The binder covered a mixed charged and aromatic surface on an AhpC/TSA family protein from Methylophilaceae. A helical stretch of this target presented valine, glutamate, two arginines and a tyrosine, while the surrounding loops added acidic side chains and a second tyrosine.

Target sequence: MNKKWIWALLVCLVSLPVYADGFQVFQSGSRQAIEQRHAGKAMIMAFWSLDCTYCADDLAALGEVVRQHPAVRFVIVNTDQDHAAEAAVFLDRLKLPVHERWQFGQVDVERLRYNIDRHWYGELPRTYFYNQRREVQIVSGKPDAAWLKRWTMSLQ

Starting binder, a 67-residue minibinder: EKKYTENEFIKEAYRFYLEIYFKDPKKASRIAKKFYKEKRKKIKKIKKKGYILESELKKFMDKFLNQ

Predicted structure:
Amino acid sequence: MNKKWIWALLVCLVSLPVYADGFQVFQSGSRQAIEQRHAGKAMIMAFWSLDCTYCADDLAALGEVVRQHPAVRFVIVNTDQDHAAEAAVFLDRLKLPVHERWQFGQVDVERLRYNIDRHWYGELPRTYFYNQRREVQIVSGKPDAAWLKRWTMSLQ
Amino acid sequence: EKKYTENEFIKEAYRFYLEIYFKDPKKASRIAKKFYKEKRKKIKKIKKKGYILESELKKFMDKFLNQ
Repeated sequence: MNKKWIWALLVCLVSLPVYADGFQVFQSGSRQAIEQRHAGKAMIMAFWSLDCTYCADDLAALGEVVRQHPAVRFVIVNTDQDHAAEAAVFLDRLKLPVHERWQFGQVDVERLRYNIDRHWYGELPRTYFYNQRREVQIVSGKPDAAWLKRWTMSLQ
Repeated sequence: EKKYTENEFIKEAYRFYLEIYFKDPKKASRIAKKFYKEKRKKIKKIKKKGYILESELKKFMDKFLNQ
């Protein structure tokens, strides 16, 4: 057997980096990979943190949209670089219908945010709303119910 | 004296860090860990007090001008 084949098998056994509490590691390029994976589908990508005052209410409201519109993909990204176990407990209490959950990797946070969106200063909650054609609307803060209704209607 | 909200502080801190990064990326890398820690400490104080004064914001930035 070829030594290159044995090496390829060992490389294939190396999993993508994942935090112990079921988060995928968010790094440079992760936004684009998520967008490509959900191309052709409406998607909510929501950034949050543990010390964000309004993030619990925001995530709960977004989750309700997804429950009522199951074709919408729901991706959440924790901007904390530590406390993954606490973050998992927090999310478990909300019982969110998420498709993917991510946490920021051990990188320079300001440069990571610049890579994600140079116009994002780090304010939370911050949410990217994609329609089926990859057109994006961006909301900082918790969108009100009327805005969420208009966005879901635009998907029809 | 001008008072900055949490979000206004976050915006100013981000703008300041990027100015360092684009002028001197090696310096930005050297200070990155300390900058993040100090920013988080300041955010905690702003959450309790409700604001940060312009003089306190300038003091925060001054910590990094000579590094």

All structures and outcomes described here were predicted by computation, and none was measured in an experiment.

The binder's first helix lay across target Tyr121, Tyr114, Arg111, Glu110 and Asp108. Its second helix also met Asp108 and Glu110, along with target Val109 and Asp51. A script chose the edits and applied them to the incumbent, the best binder so far. Residues cited with numbers up to 47 are the binder's, and those from 51 upward are the target's.

Design 1 changed Lys11 to Ile, Tyr14 to Phe and Tyr21 to Trp in the first helix. Lys11 and Tyr14 had rested on target Tyr121, Tyr14 had also hydrogen-bonded to the Arg118 backbone, and Tyr21 had lain against Arg111. The design scored far below the start. No reliable pose emerged, so the cause was uncertain, although phenylalanine lacks the hydroxyl that a tyrosine uses for such a bond.

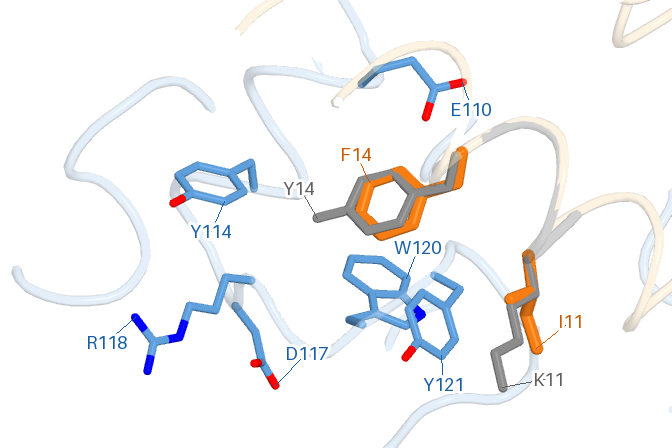
Tyr14 to Phe and Lys11 to Ile are shown near target Tyr114, Arg118 and Tyr121, with old side chains gray, new ones orange and target residues blue. Each close-up shows one of several predicted models, with close polar atoms joined by dashes; the text counts only contacts that most of the models share.

Design 2 changed Ile10 to Leu, where the first helix touched target Tyr121 and Gly122. It scored above the start and became the incumbent. Leu10 kept Tyr121 and reached Glu123 in place of Gly122, while binder Tyr14 gained packing against Arg118. Moving the side chain's branch outward may have improved the fit to this loop, and leucine also suits a helix well.

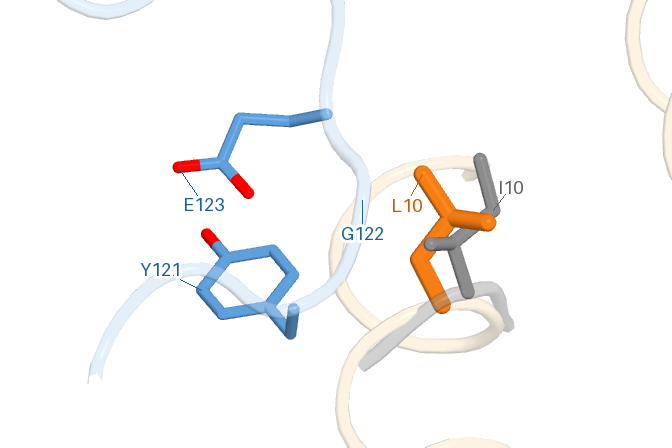
Ile10 to Leu is shown beside target Tyr121, Gly122 and Glu123.

Design 3 combined Lys11 to Phe, Tyr14 to Asp and Ala32 to Lys. Lys11 had touched target Tyr121, Tyr14 had spanned Arg118, Trp120 and Tyr121, and Ala32, in the second helix, had met Asp108. Together the edits were expected to hurt badly, and the binder could not be placed with confidence. Replacing a broad ring with a short acid near target Glu110 was one possible cause.

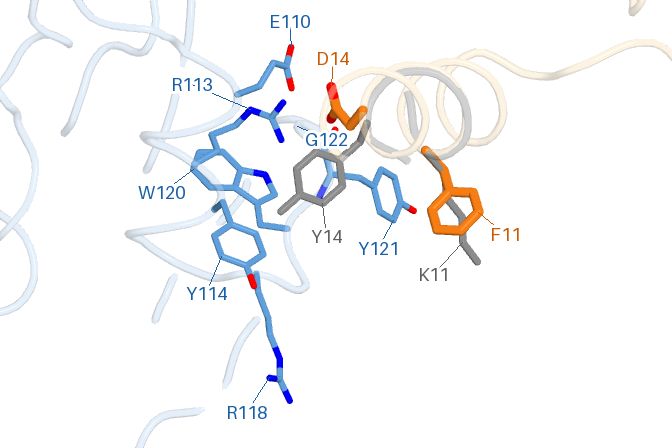
Tyr14 to Asp and Lys11 to Phe appear with target Glu110, Arg118, Trp120 and Tyr121.

In design 4, Lys11 to Val, Leu18 to Met and Tyr21 to Glu altered the first-helix partners of target Tyr121, Tyr114 and Arg111, respectively. This scored below the incumbent. Val11 and Met18 kept their partners, Glu21 formed a salt bridge with Arg111, and binder Tyr14 and Ser29 gained contacts. These gains apparently did not repay the loss of the original side chains.

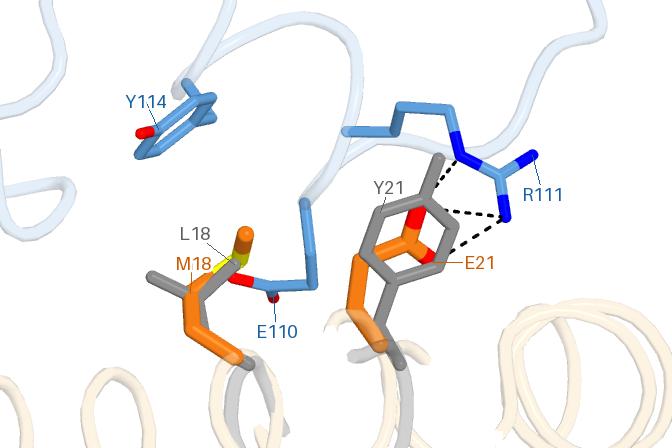
Tyr21 to Glu and Leu18 to Met are drawn with target Glu110, Arg111 and Tyr114.

Design 5 tried Asn7 to Lys, Tyr14 to Trp and Lys47 to Leu. Asn7 had grazed target Tyr121 and Glu123, Tyr14 had lain along the same loop, and Lys47, in the second helix, had touched Asp51. The result fell far below the incumbent, with no dependable pose. Tryptophan may have been too bulky at position 14, but that edit was not tested alone.

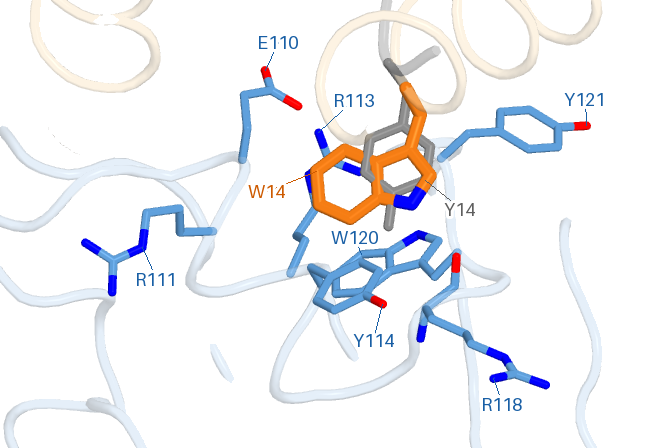
Tyr14 to Trp is shown among target Glu110, Tyr114, Arg118, Trp120 and Tyr121.

Design 6 changed only Phe22 to Leu, at a first-helix contact with target Tyr114. The edit was expected to hurt. Leu22 made no lasting contact, suggesting that the smaller side chain could not reach the tyrosine in this incumbent.

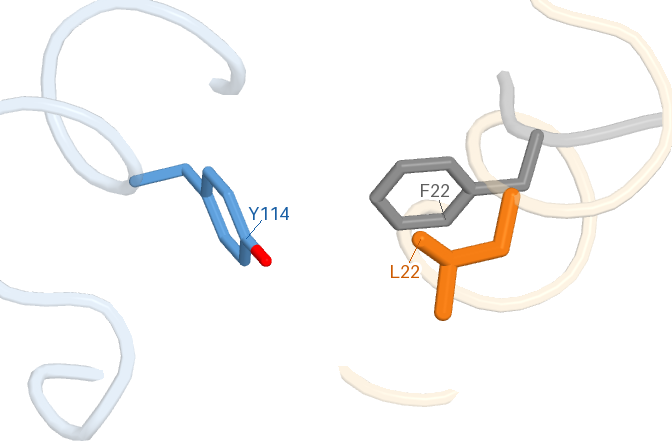
Phe22 to Leu is shown with target Tyr114.

Design 7 brought together Phe22 to Val, Ala32 to Gly and Lys44 to Met. Phe22 had rested on target Tyr114 and Ala32 on Asp108, while Lys44 had only brushed Asp51. It scored below the incumbent. Val22 lost Tyr114, Gly32 hardly reached Asp108, and Met44 stayed marginal. Reduced packing was a likely cost, and glycine may also have loosened the helix.

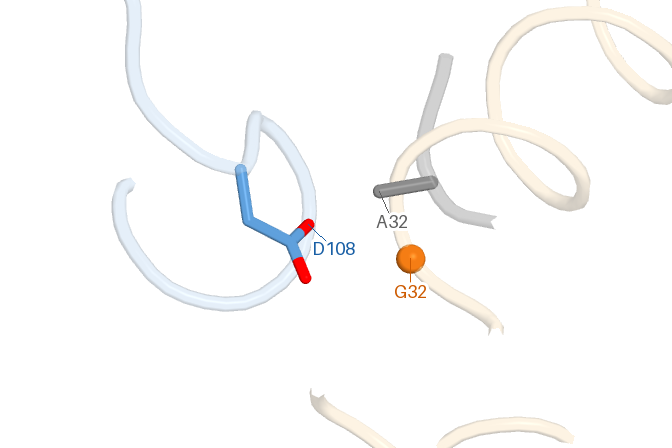
Ala32 to Gly appears with target Asp108.

Design 8 changed Tyr14 to His, Leu18 to Ile and Ser29 to Asp. Tyr14 had held the target loop from Arg118 to Tyr121, Leu18 had touched Tyr114, and Ser29, in the second helix, had no regular partner. The design scored above the incumbent, and all three edits were carried forward. His14 kept Tyr121 and now packed against and hydrogen-bonded to Glu110, where binder Lys39 also gained packing. Ile18 stayed on Tyr114, and Asp29 had no consistent contact in this model. Closer engagement of Glu110 plausibly outweighed the lost bond to Arg118, though no single edit could be credited.

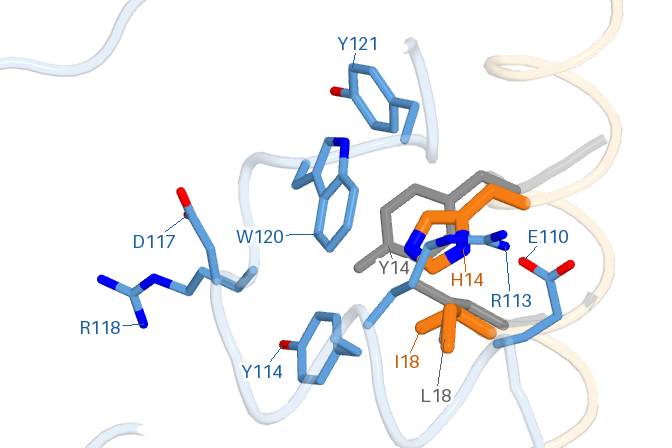
Tyr14 to His and Leu18 to Ile are drawn with target Glu110, Tyr114, Arg118 and Tyr121.

Design 9 made the edit Ala32 to Gln, where the alanine now only skimmed target Asp108. It was expected to help and was kept. Gln32 packed against Asp108, although binder Lys39 lost its packing on Glu110. A longer, neutral polar side chain probably filled the gap beside the acid without repelling it.

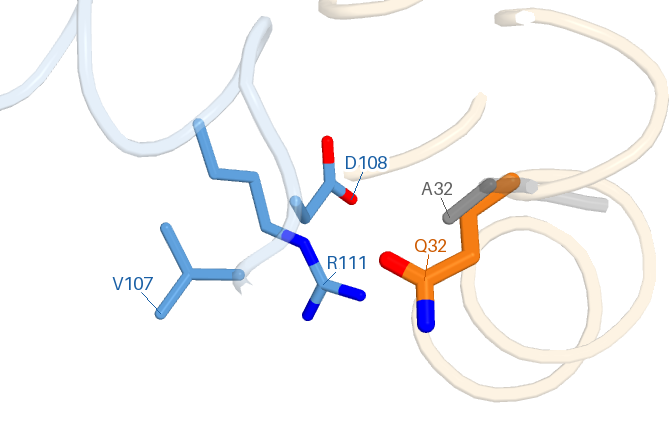
Ala32 to Gln is shown near target Val107, Asp108 and Arg111.

Design 10 combined Ala13 to Ser, Phe22 to Leu and Lys47 to Gln. Ala13 had no regular partner, Phe22 had touched target Tyr114, and Lys47 had packed against Asp51 and hydrogen-bonded to its backbone. The design scored about level with the incumbent, which stayed. Leu22 only grazed Tyr114, but Gln47 preserved the backbone bond, suggesting that a neutral donor could serve there.

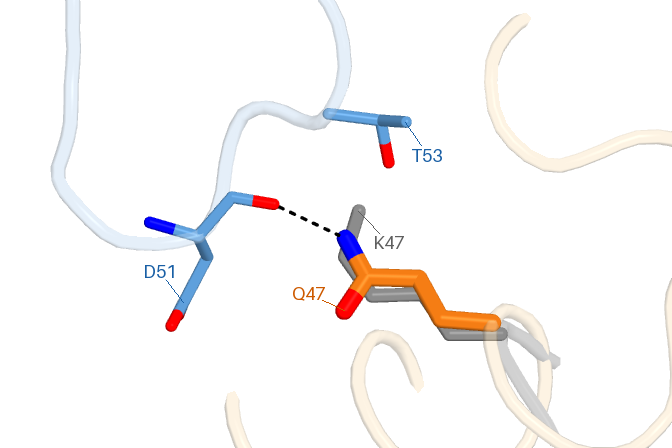
Lys47 to Gln appears beside target Asp51 and Thr53.

Design 11 edited the second helix with Ala28 to Gln, Arg40 to Lys and Lys47 to Tyr. Ala28 had brushed target Arg111, Arg40 had formed a salt bridge with Asp82, and Lys47 had held Asp51. It scored far below the incumbent. Gln28 packed against Arg111, Lys40 paired with Asp51 instead of Asp82, and Tyr47 lost the backbone bond. That loss, along with binder His14 no longer packing on Glu110, may have outweighed the new contacts.

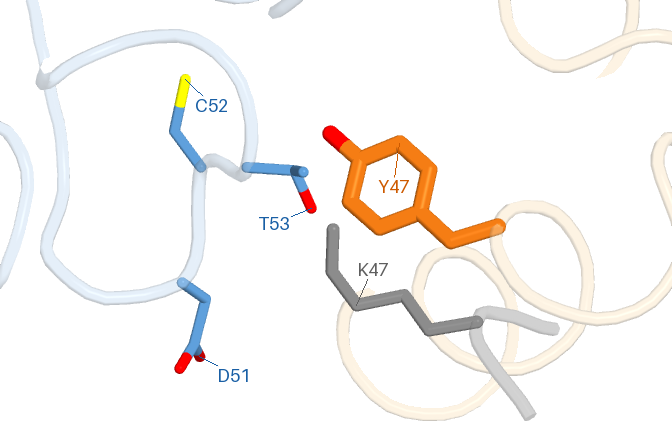
Lys47 to Tyr is shown with target Asp51, Cys52 and Thr53.

In design 12, the edits were His14 to Arg, Lys39 to Ser and Arg40 to Lys. His14 had hydrogen-bonded to target Glu110, while Lys39 and Arg40 had formed salt bridges with Glu110 and Asp82, respectively. The set was expected to hurt severely and left the pose unresolved. Changing two polar partners of Glu110 at once was a plausible reason.

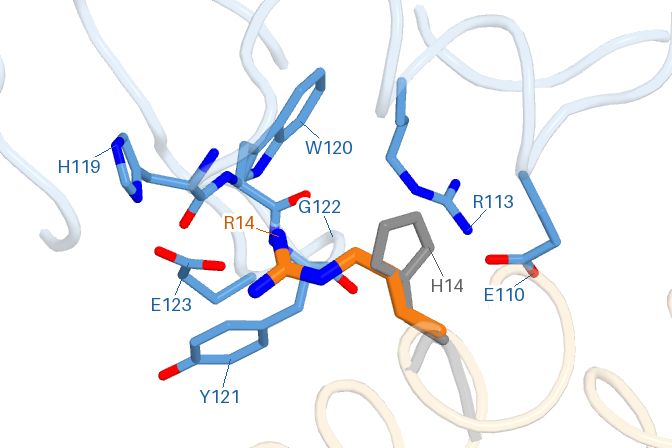
His14 to Arg is drawn among target Glu110, Arg113, Trp120 and Tyr121.

Design 13 changed Asn7 to Lys, Tyr21 to Lys and Phe22 to Thr. Asn7 had skimmed target Glu123, and the two rings had covered Arg111 and Tyr114. This scored far below the incumbent and gave no trustworthy placement. Removing both rings while putting a positive charge near Arg111 probably contributed.

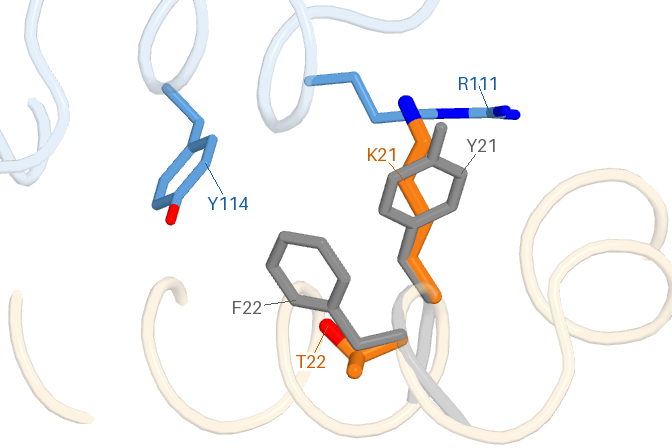
Tyr21 to Lys and Phe22 to Thr appear with target Arg111 and Tyr114.

Design 14 tried Tyr17 to Arg, Tyr21 to Phe and Asp29 to Thr. Tyr17, in the first helix, had hydrogen-bonded to target Asp108 and packed against it and Glu110. Tyr21 had rested on Arg111, with which Asp29 by now formed a salt bridge. The edits were expected to hurt greatly. No firm pose was found, so the loss of these polar contacts was only a suspected cause.

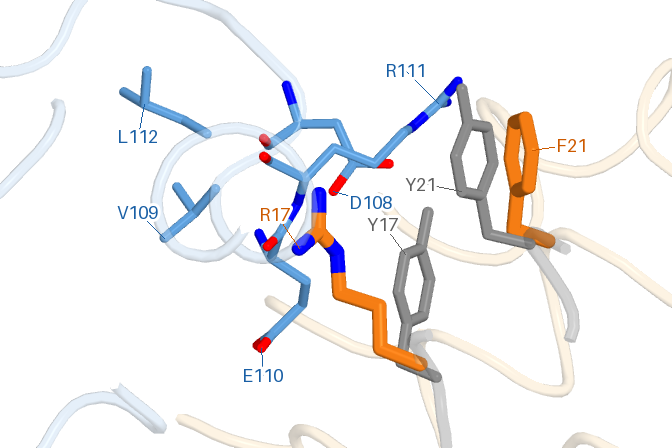
Tyr17 to Arg and Tyr21 to Phe are shown near target Asp108, Glu110 and Arg111.

Design 15 isolated Lys11 to Val, where the lysine had lain against target Tyr121. It scored far below the incumbent. Val11 still touched Tyr121, binder Arg15 joined it, and binder Arg40 gained a salt bridge with Asp51. The contacts did not explain the drop.

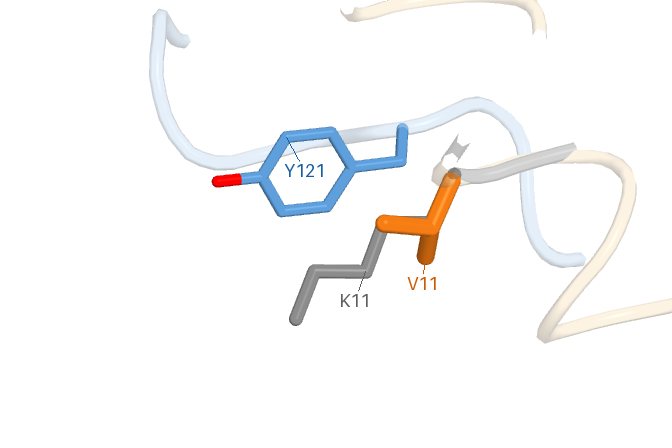
Lys11 to Val is drawn beside target Tyr121.

Design 16 repeated Phe22 to Leu on the current incumbent, whose phenylalanine still met target Tyr114. This time the edit was expected to make little difference, and it was not adopted. Leu22 kept the contact, unlike in design 6, so the intervening edits may have brought the tyrosine within its reach.

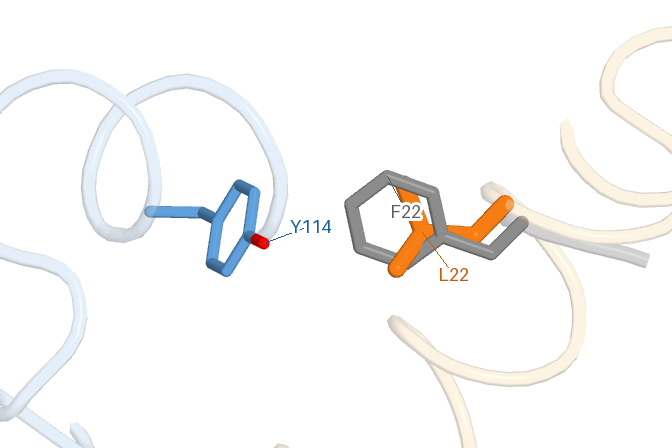
Phe22 to Leu appears next to target Tyr114.

Design 17 combined Tyr17 to Val, Tyr36 to Phe and Lys47 to Ile. Tyr17 and Lys47 had hydrogen-bonded to target Asp108 and the Asp51 backbone, respectively, and Tyr36, in the second helix, had covered Val109. The design came in far below the incumbent, its position on the target uncertain. Neither valine nor isoleucine can make side-chain hydrogen bonds, which may have mattered.

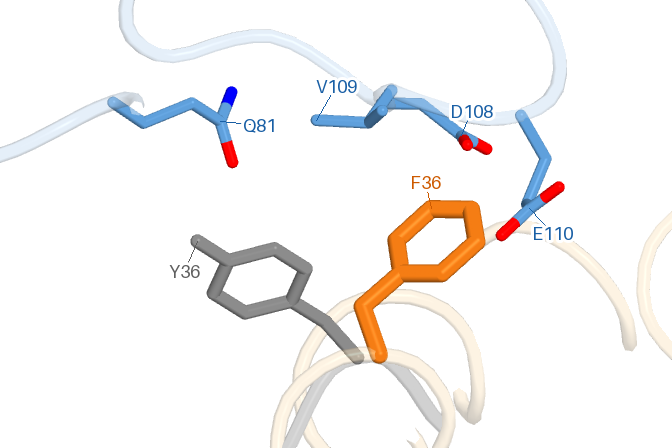
Tyr36 to Phe is shown with target Gln81, Asp108, Val109 and Glu110.

Design 18 changed Ala28 to Asp, where the alanine had lightly touched target Arg111. The edit was expected to hurt substantially. Asp28 found no stable partner, and Arg111 lost its salt bridge with binder Asp29 and its packing with Tyr21. It instead bonded to the backbone of Tyr21 and Phe22 and packed against the latter. The added acid seemed to have disturbed a favorable arrangement.

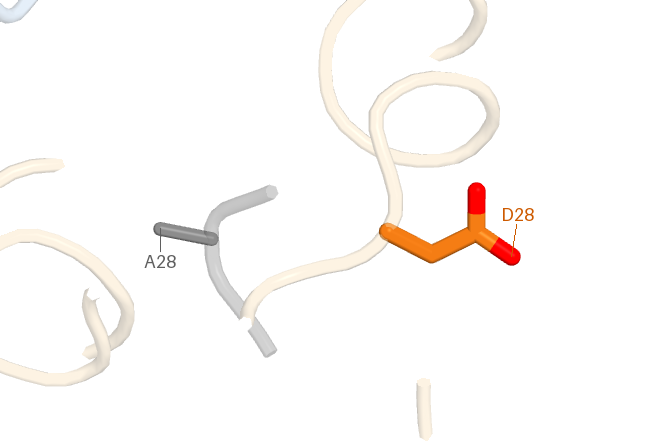
Ala28 to Asp is shown in close-up, with the old binder laid onto the new pose.

Design 19 changed Ala13 to Ser and Arg15 to Leu in the first helix, and Lys41 to Glu in the second. None of the old residues had made a lasting target contact. It scored above the incumbent and replaced it. Leu15 packed against target Tyr121, binder Ile18 and Lys39 gained packing on Glu110, and Ser13 and Glu41 remained without regular partners. Added nonpolar cover for Tyr121 was a likely contributor, although Leu15 was never tested alone.

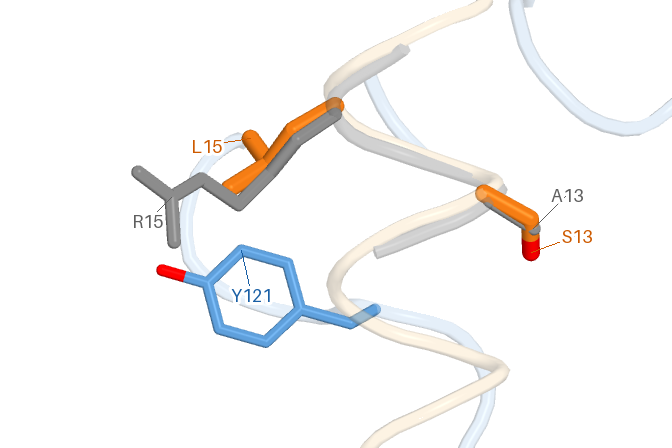
Arg15 to Leu and Ala13 to Ser are drawn with target Tyr121.

Design 19 was the best overall, scoring far above the start with a confidently predicted interface. It carried Ile10 to Leu, Ala13 to Ser, Tyr14 to His, Arg15 to Leu, Leu18 to Ile, Ser29 to Asp, Ala32 to Gln and Lys41 to Glu.

Final binder: EKKYTENEFLKESHLFYIEIYFKDPKKADRIQKKFYKEKREKIKKIKKKGYILESELKKFMDKFLNQ

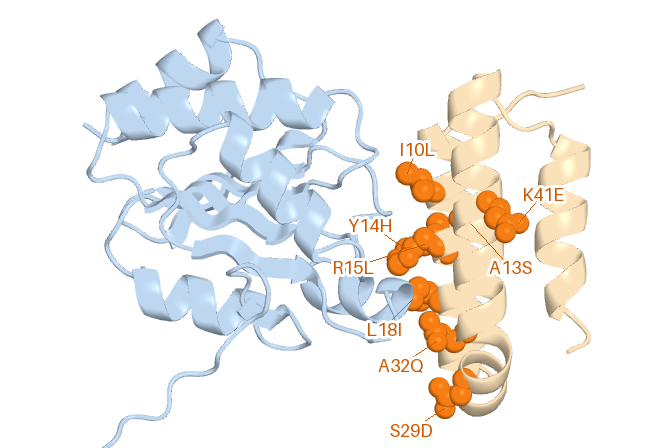
The whole final complex is shown with the target pale blue, the binder pale orange and the side chains that differ from the start as orange spheres.

The predictions favored a binder that surrounded target Glu110, with a hydrogen bond from His14, a salt bridge from Lys39, and packing from Tyr17, Ile18 and Phe35. Nearby, target Asp108 suited the neutral polar partners Tyr17 and Gln32, Val109 took the ring of Tyr36, and Arg111 took a ring at binder position 21 and an acid at 29. The target's tyrosines favored packing, with Lys11, His14 and Leu15 on Tyr121, and His14, Ile18 and Phe22 on Tyr114. Leucine was preferred to isoleucine at 10, though it was not among the final contacts, and was tolerated at 22 only in the later background. Position 47 appeared to need a donor for the target's Asp51 backbone, either lysine or glutamine.

The clearest things to avoid, each predicted to hurt greatly on its own, were valine at 11 and aspartate at 28. Combined edits gave less certain warnings against replacing Tyr17 or Tyr21, putting phenylalanine, tryptophan, aspartate or arginine at 14, shrinking 22 to valine or threonine, and placing an aliphatic or aromatic side chain at 47.